Target, a HIT domain-containing protein from a Pelagibacteraceae bacterium: MKSPFYEKEKIAENEHAFAVYDKYPVTEGHTLVVPKKEITDLFELEAEEYHACFDLVKQVRKILIDVYQPQGFNVGINNSPVAGQTVPHAHIHIIPRYEGDVKNPRGGIRNIIPEKGDY

Starting design, a 92-residue minibinder: ENELEKRVRRARNVKEVKDALREIERMRKPAKKQFEDFINGSTSSSASVRQMKQMLIQYGKFLRKMTKMLRAKLKKYKGHHHDDDDDDDADD

The target site comprised a helical stretch (I63 and I65 to Y68), strand residues I11 and Y21, and loop residues E7 to K10, E28 and Q69. The binder faced it with helices 2 and 3 and their connecting loop. No experiments were involved: all structures and binding effects were computed. Each round altered the best design so far, called the reference. Substitutions always refer to binder residues.

## Round 1

As for P30V, the binder ended up with far worse predicted binding. P30, in helix 2, had no lasting contact with the target, yet the variant could not be placed reliably. Contacts did not explain this; the proline may have shaped the helix that presented nearby interface residues.

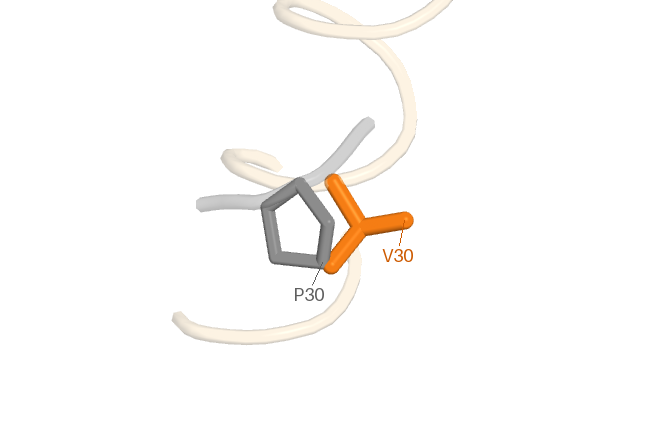
P30V overlaid on the earlier pose, with the old side chain gray and the new one orange; target residues, blue in close-ups, are too distant to appear. Only one of the repeated predictions is pictured each time, with dashes for its possible hydrogen bonds; some don't hold up in repeat predictions, and the text doesn't count them.

## Round 2

A47P left the design a stronger predicted binder, and it became the reference. Neither residue engaged the target, and binder F35 lost its packing against target Y21, so contacts did not account for the gain. Proline often suits a helix's first turn and may have steadied the start of helix 3.

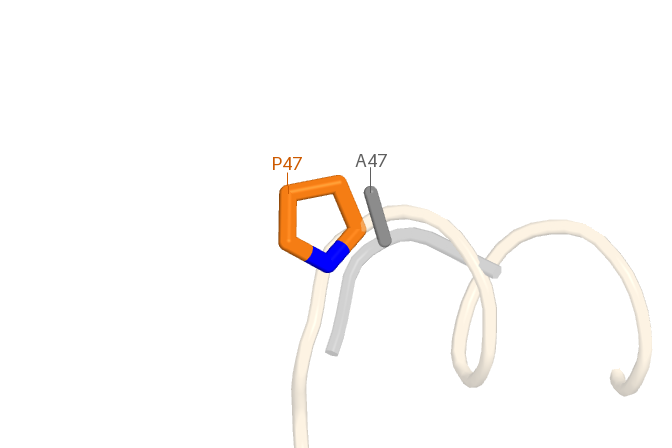
A47P, with no target residue near enough to draw.

## Round 3

The modelled interface after E36D+K53D+T67S was plausibly far less stable, with no dependable binding arrangement. In the reference, E36 (helix 2) hydrogen-bonded to and packed against target Y68. In helix 3, K53 formed a salt bridge with target E9 and a hydrogen bond to the K10 backbone, while T67 grazed target Q69. An aspartate facing E9 would be repelled, although no substitution was isolated.

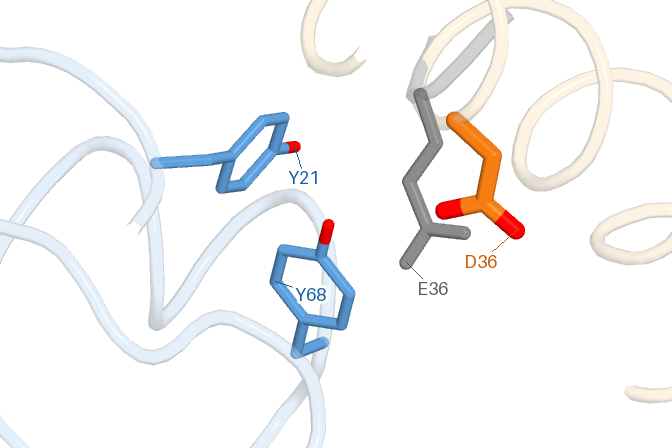
E36D overlaid on the earlier pose, with target Y21 and Y68.

## Round 4

With K53R+D91V, the binder ended up binding worse in the prediction. R53 kept the lysine's interactions, added a hydrogen bond to the backbone of target I11, and packed against K10 and I11. Position 91, in the tail, stayed clear of the target. The richer contacts did not explain the decline, and either substitution could have caused it.

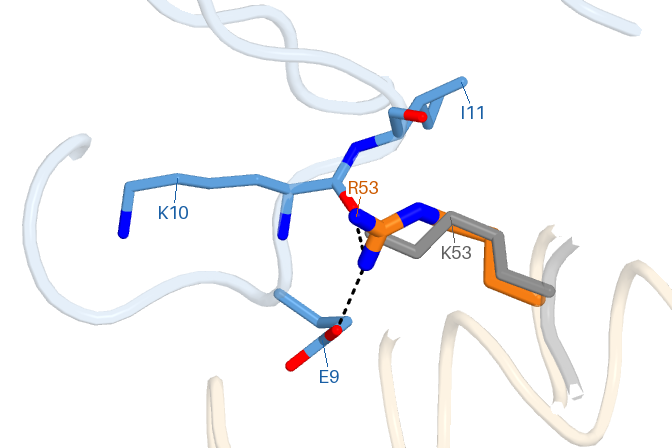
K53R with target E9, K10 and I11.

## Round 5

K53F+I57L+K61R left the design a much weaker predicted binder, without a well-defined position on the target. In the reference, these helix 3 residues had engaged target E9 and K10, I63, and D66, respectively. Phenylalanine could supply neither the charge nor the hydrogen bond of K53, making it a likelier cause than the conservative substitutions beside it.

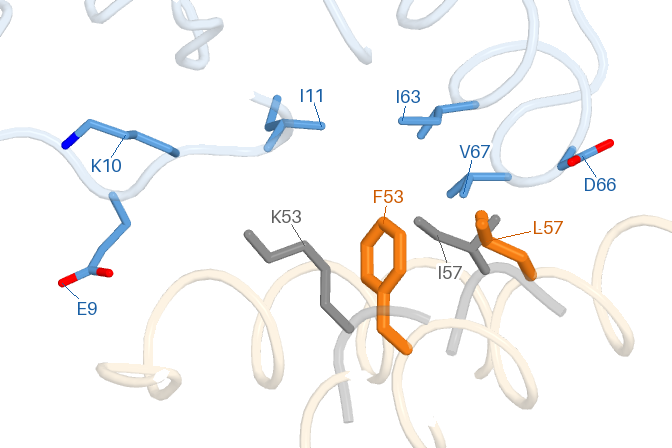
K53F and I57L with target E9, K10, I11, I63, D66 and V67.

## Round 6

The computed interface after R28K+K32M was plausibly far less stable, and its geometry was uncertain. On helix 2, R28 had rested against target Q69, while K32 had paired with target E28 and packed against Y68. The variant shortened one basic side chain and neutralized the other, but their effects could not be separated.

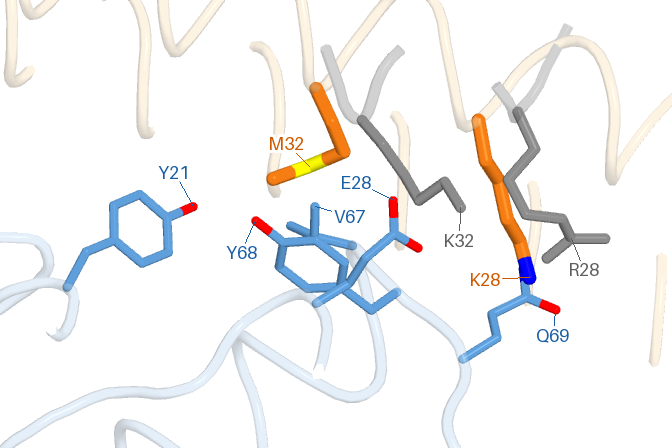
K32M and R28K overlaid on the earlier pose, with target Y21, E28, V67, Y68 and Q69.

## Round 7

As for E36Q+R64M, predicted binding ended up far worse, and no credible complex emerged. Glutamine removed the like-charge pairing of binder E36 with target E28, which might have been expected to help. Methionine, however, could not reproduce the salt bridge to target D66 made by R64, a helix 3 residue that also packed against I65 and Q69.

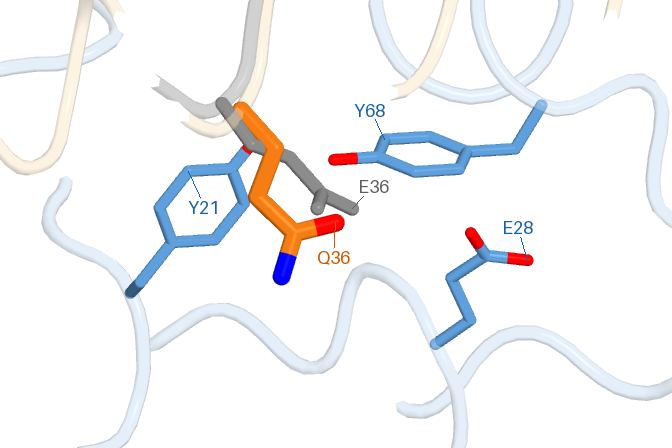
E36Q with target Y21, E28 and Y68.

## Round 8

K32V left the design an about equally good binder in the prediction, and the reference was unchanged. Valine gave up the salt bridge to target E28 but packed against V67 as well as Y68. Binder E36 also no longer sat close to E28. The salt bridge thus appeared dispensable, perhaps offset by nonpolar packing and reduced repulsion.

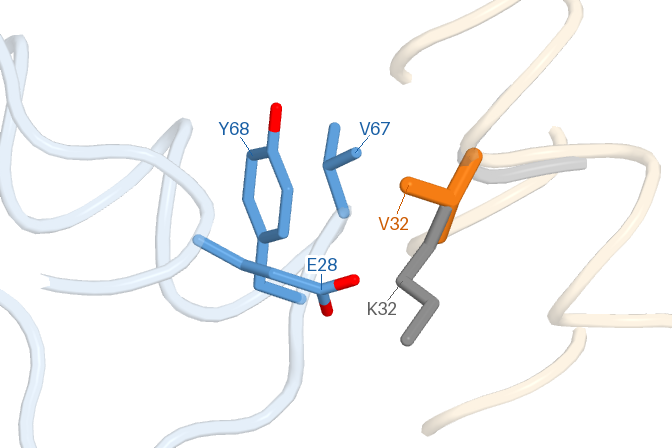
K32V with target E28, V67 and Y68.

## Round 9

The modelled interface after G60K was plausibly far less stable. G60, in helix 3, had only brushed target D66, and the variant found no reliable placement. Although lysine offered a complementary charge, its long side chain probably did not fit where the helix approached the target so closely.

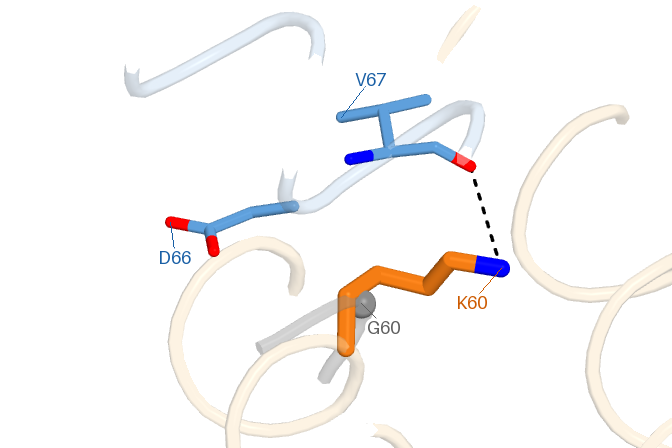
G60K with target D66 and V67.

## Round 10

With R64M alone, the binder ended up with worse predicted binding. Methionine still packed against target Q69 but lost the D66 salt bridge and the I65 contact, suggesting that arginine's charge and reach mattered. The decline was smaller than in round 7, implying that E36Q had added to that loss.

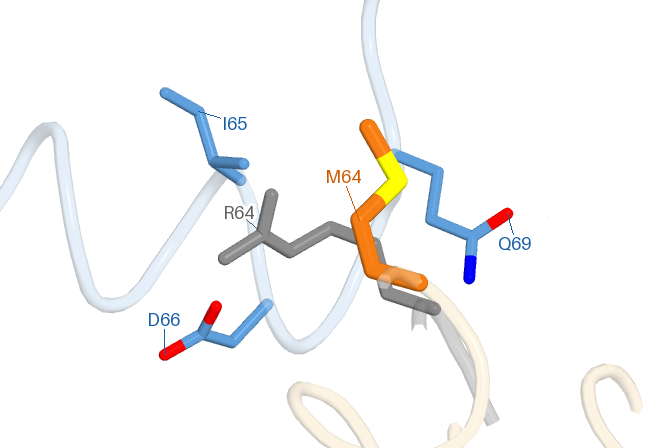
R64M with target I65, D66 and Q69.

## Round 11

F38L+G60A+K61S left the design a stronger predicted binder, and it became the reference. Where glycine had scarcely reached the target, A60 packed against D66 and V67. S61 kept the lysine's contact with D66, and position 38, in helix 2, remained outside the interface. A methyl group plausibly filled space too tight for lysine while also favoring the helix, but its contribution was not isolated.

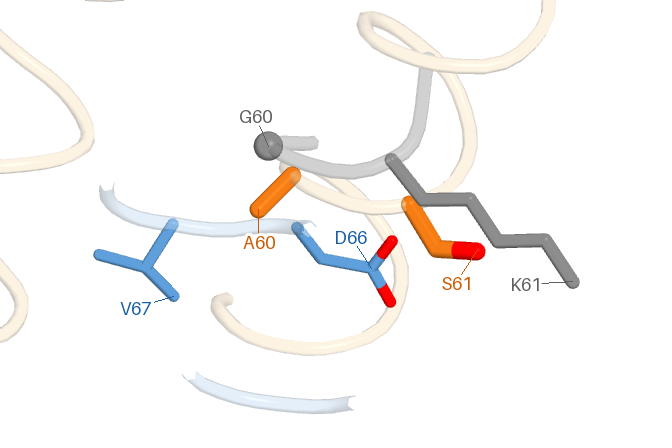
G60A and K61S with target D66 and V67.

## Round 12

The computed interface after K53Q was plausibly far less stable. Glutamine preserved the hydrogen bond to the backbone of target K10 but lost the salt bridge with E9. This single substitution pointed to the importance of positive charge at position 53, consistent with rounds 3 and 5.

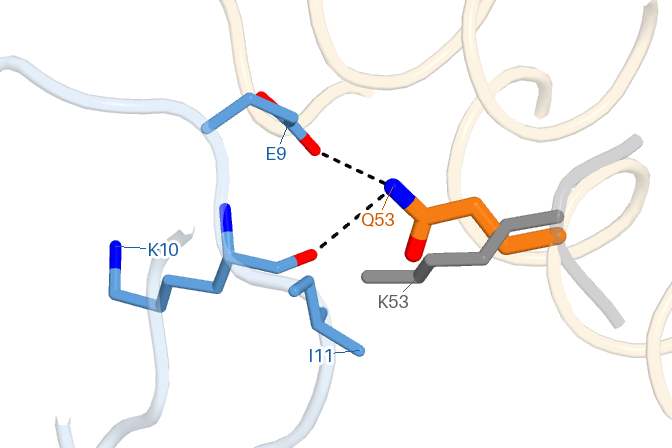
K53Q with target E9, K10 and I11.

## Round 13

As for E36W+N40D+S42R, the binder ended up with far worse predicted binding and no settled orientation. E36 had hydrogen-bonded to target Y68, and N40, also in helix 2, had lightly touched target K8 and Y21. Loop residue S42 had lain against target E9, joined by a backbone-to-backbone hydrogen bond. Bulk at 36 or 42 may have disrupted this close fit.

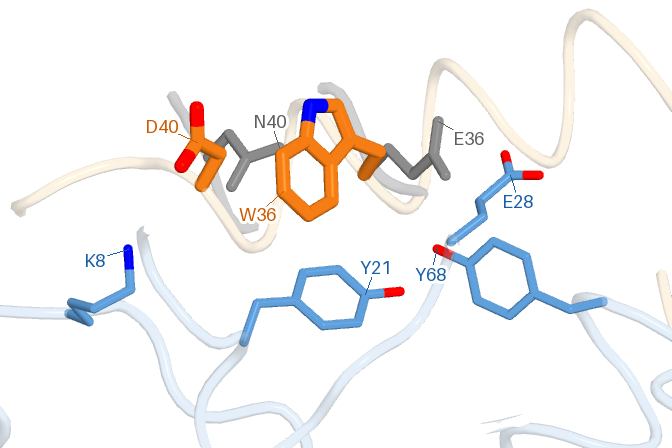
E36W and N40D with target K8, Y21, E28 and Y68.

## Round 14

F35R left the design a much weaker predicted binder that could not be positioned with any certainty. F35, in helix 2, had packed against target V67. Arginine probably suffered from carrying a charge into this largely hydrophobic patch.

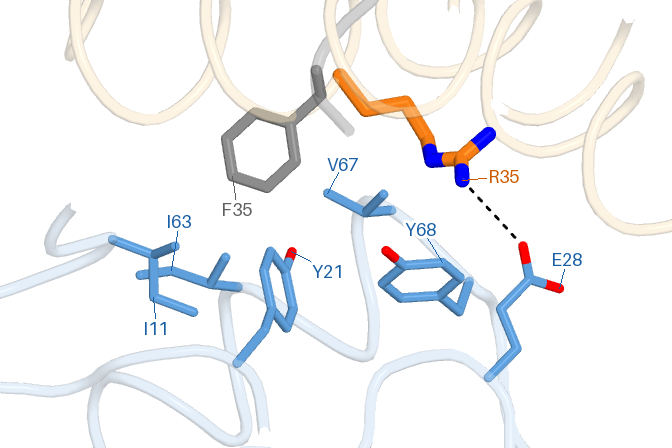
F35R with target I11, Y21, E28, I63, V67 and Y68.

## Round 15

The modelled interface after T43E+I57V was plausibly less stable. Loop residue T43 had skimmed target E7, whereas glutamate made no persistent contact. V57 still packed against target I63, but with a smaller side chain. Charge repulsion, looser packing or both could have been responsible.

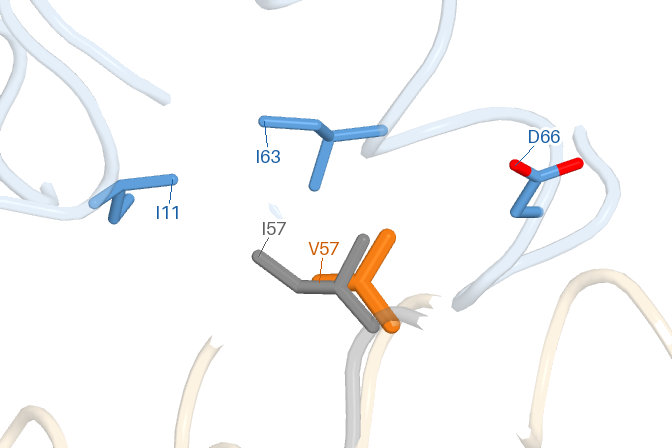
I57V with target I11, I63 and D66.

## Round 16

With R28N+S45Y, the binder ended up binding worse in the prediction. The shorter N28 hardly reached target Q69, against which arginine had packed. In the loop, S45 had hydrogen-bonded to target E9 through both backbone and side chain, whereas tyrosine made only glancing contact. Either loss could have contributed.

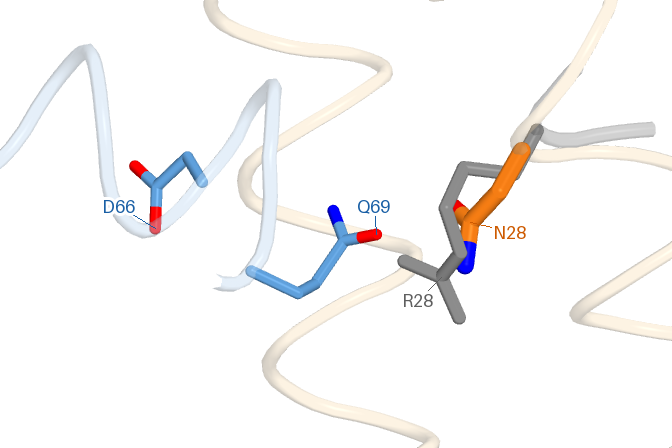
R28N with target D66 and Q69.

## Round 17

E36K+R50F left the design a weaker predicted binder. K36 turned the like-charge pairing with target E28 into a salt bridge and still packed against Y68, but lost the hydrogen bond to it. In helix 3, F50 gave up arginine's marginal contact with target E9. The lost hydrogen bond, or the reduced positive charge near E9, may have outweighed the new salt bridge.

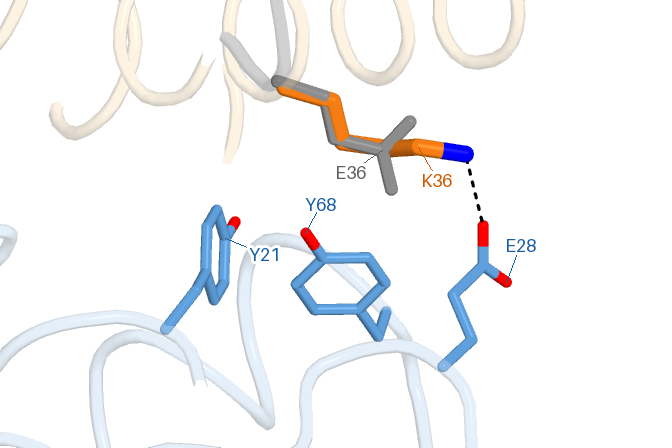
E36K with target Y21, E28 and Y68.

## Round 18

The computed interface after K53Y+R64W was plausibly far less stable. Y53 barely reached target K10 and lost the E9 salt bridge. W64 packed against target I65, D66 and Q69 but could not pair ionically with D66. Binder S61 gained a hydrogen bond to D66, while K32 and E36 lost packing against target V67 and Y68, respectively. Aromatic packing apparently could not replace the charged anchors.

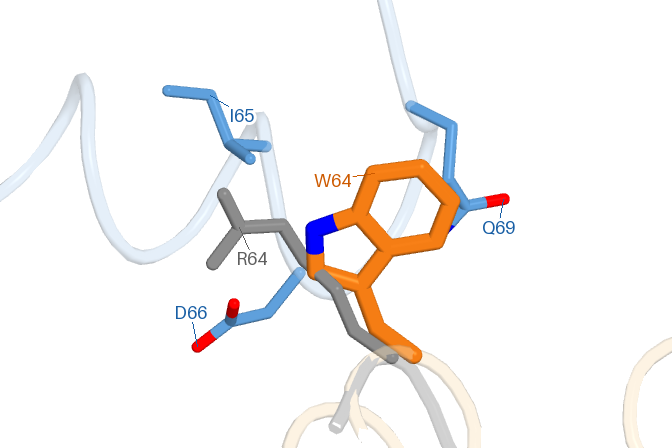
R64W with target I65, D66 and Q69.

## Round 19

As for E1N+I57L, the binder ended up with better predicted binding and became the reference. The N-terminal residue stayed away from the target, and L57 packed against target I63 as isoleucine had. The contacts left the gain unexplained, though leucine's shape or greater helix propensity may have helped. The result also suggested that I57L had not driven the loss in round 5.

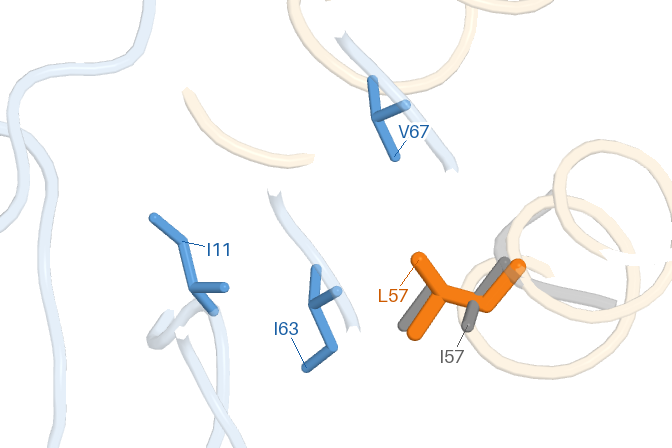
I57L with target I11, I63 and V67.

## Final design and preferences of the site

The best design carried E1N+F38L+A47P+I57L+G60A+K61S and was predicted to bind far better than the starting design, through a well-defined interface.

Final sequence: NNELEKRVRRARNVKEVKDALREIERMRKPAKKQFEDLINGSTSSSPSVRQMKQMLLQYASFLRKMTKMLRAKLKKYKGHHHDDDDDDDADD

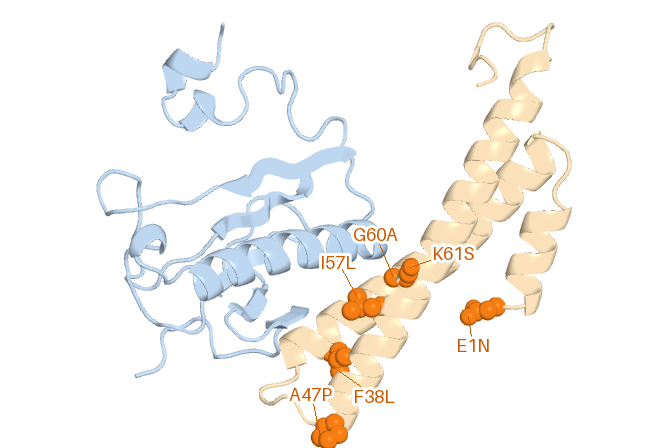
The final complex, with the target pale blue, the binder pale orange and side chains that differ from the start as orange spheres.

The predictions favored a nonpolar center flanked by charged anchors. In the center, binder F35 packed against target V67, I39 against E9, I11 and Y21, L57 against I63, and A60 against D66 and V67. On the flanks, binder K53 paired with target E9 and R64 with D66. Lysine remained the best choice at 53, since even the arginine variant, which also carried D91V, fell short. Binder position 32 accepted valine in place of its salt bridge.

The predictions also favored keeping binder R28 against target Q69, E36 hydrogen-bonded to Y68, and the small S42 and S45 against E9, although these were changed only in combinations. Away from the interface, they favored proline at binder positions 30 and 47. The clearest things to avoid were neutralizing 53 or 64, introducing a charged residue at 35, and placing a long side chain at 60.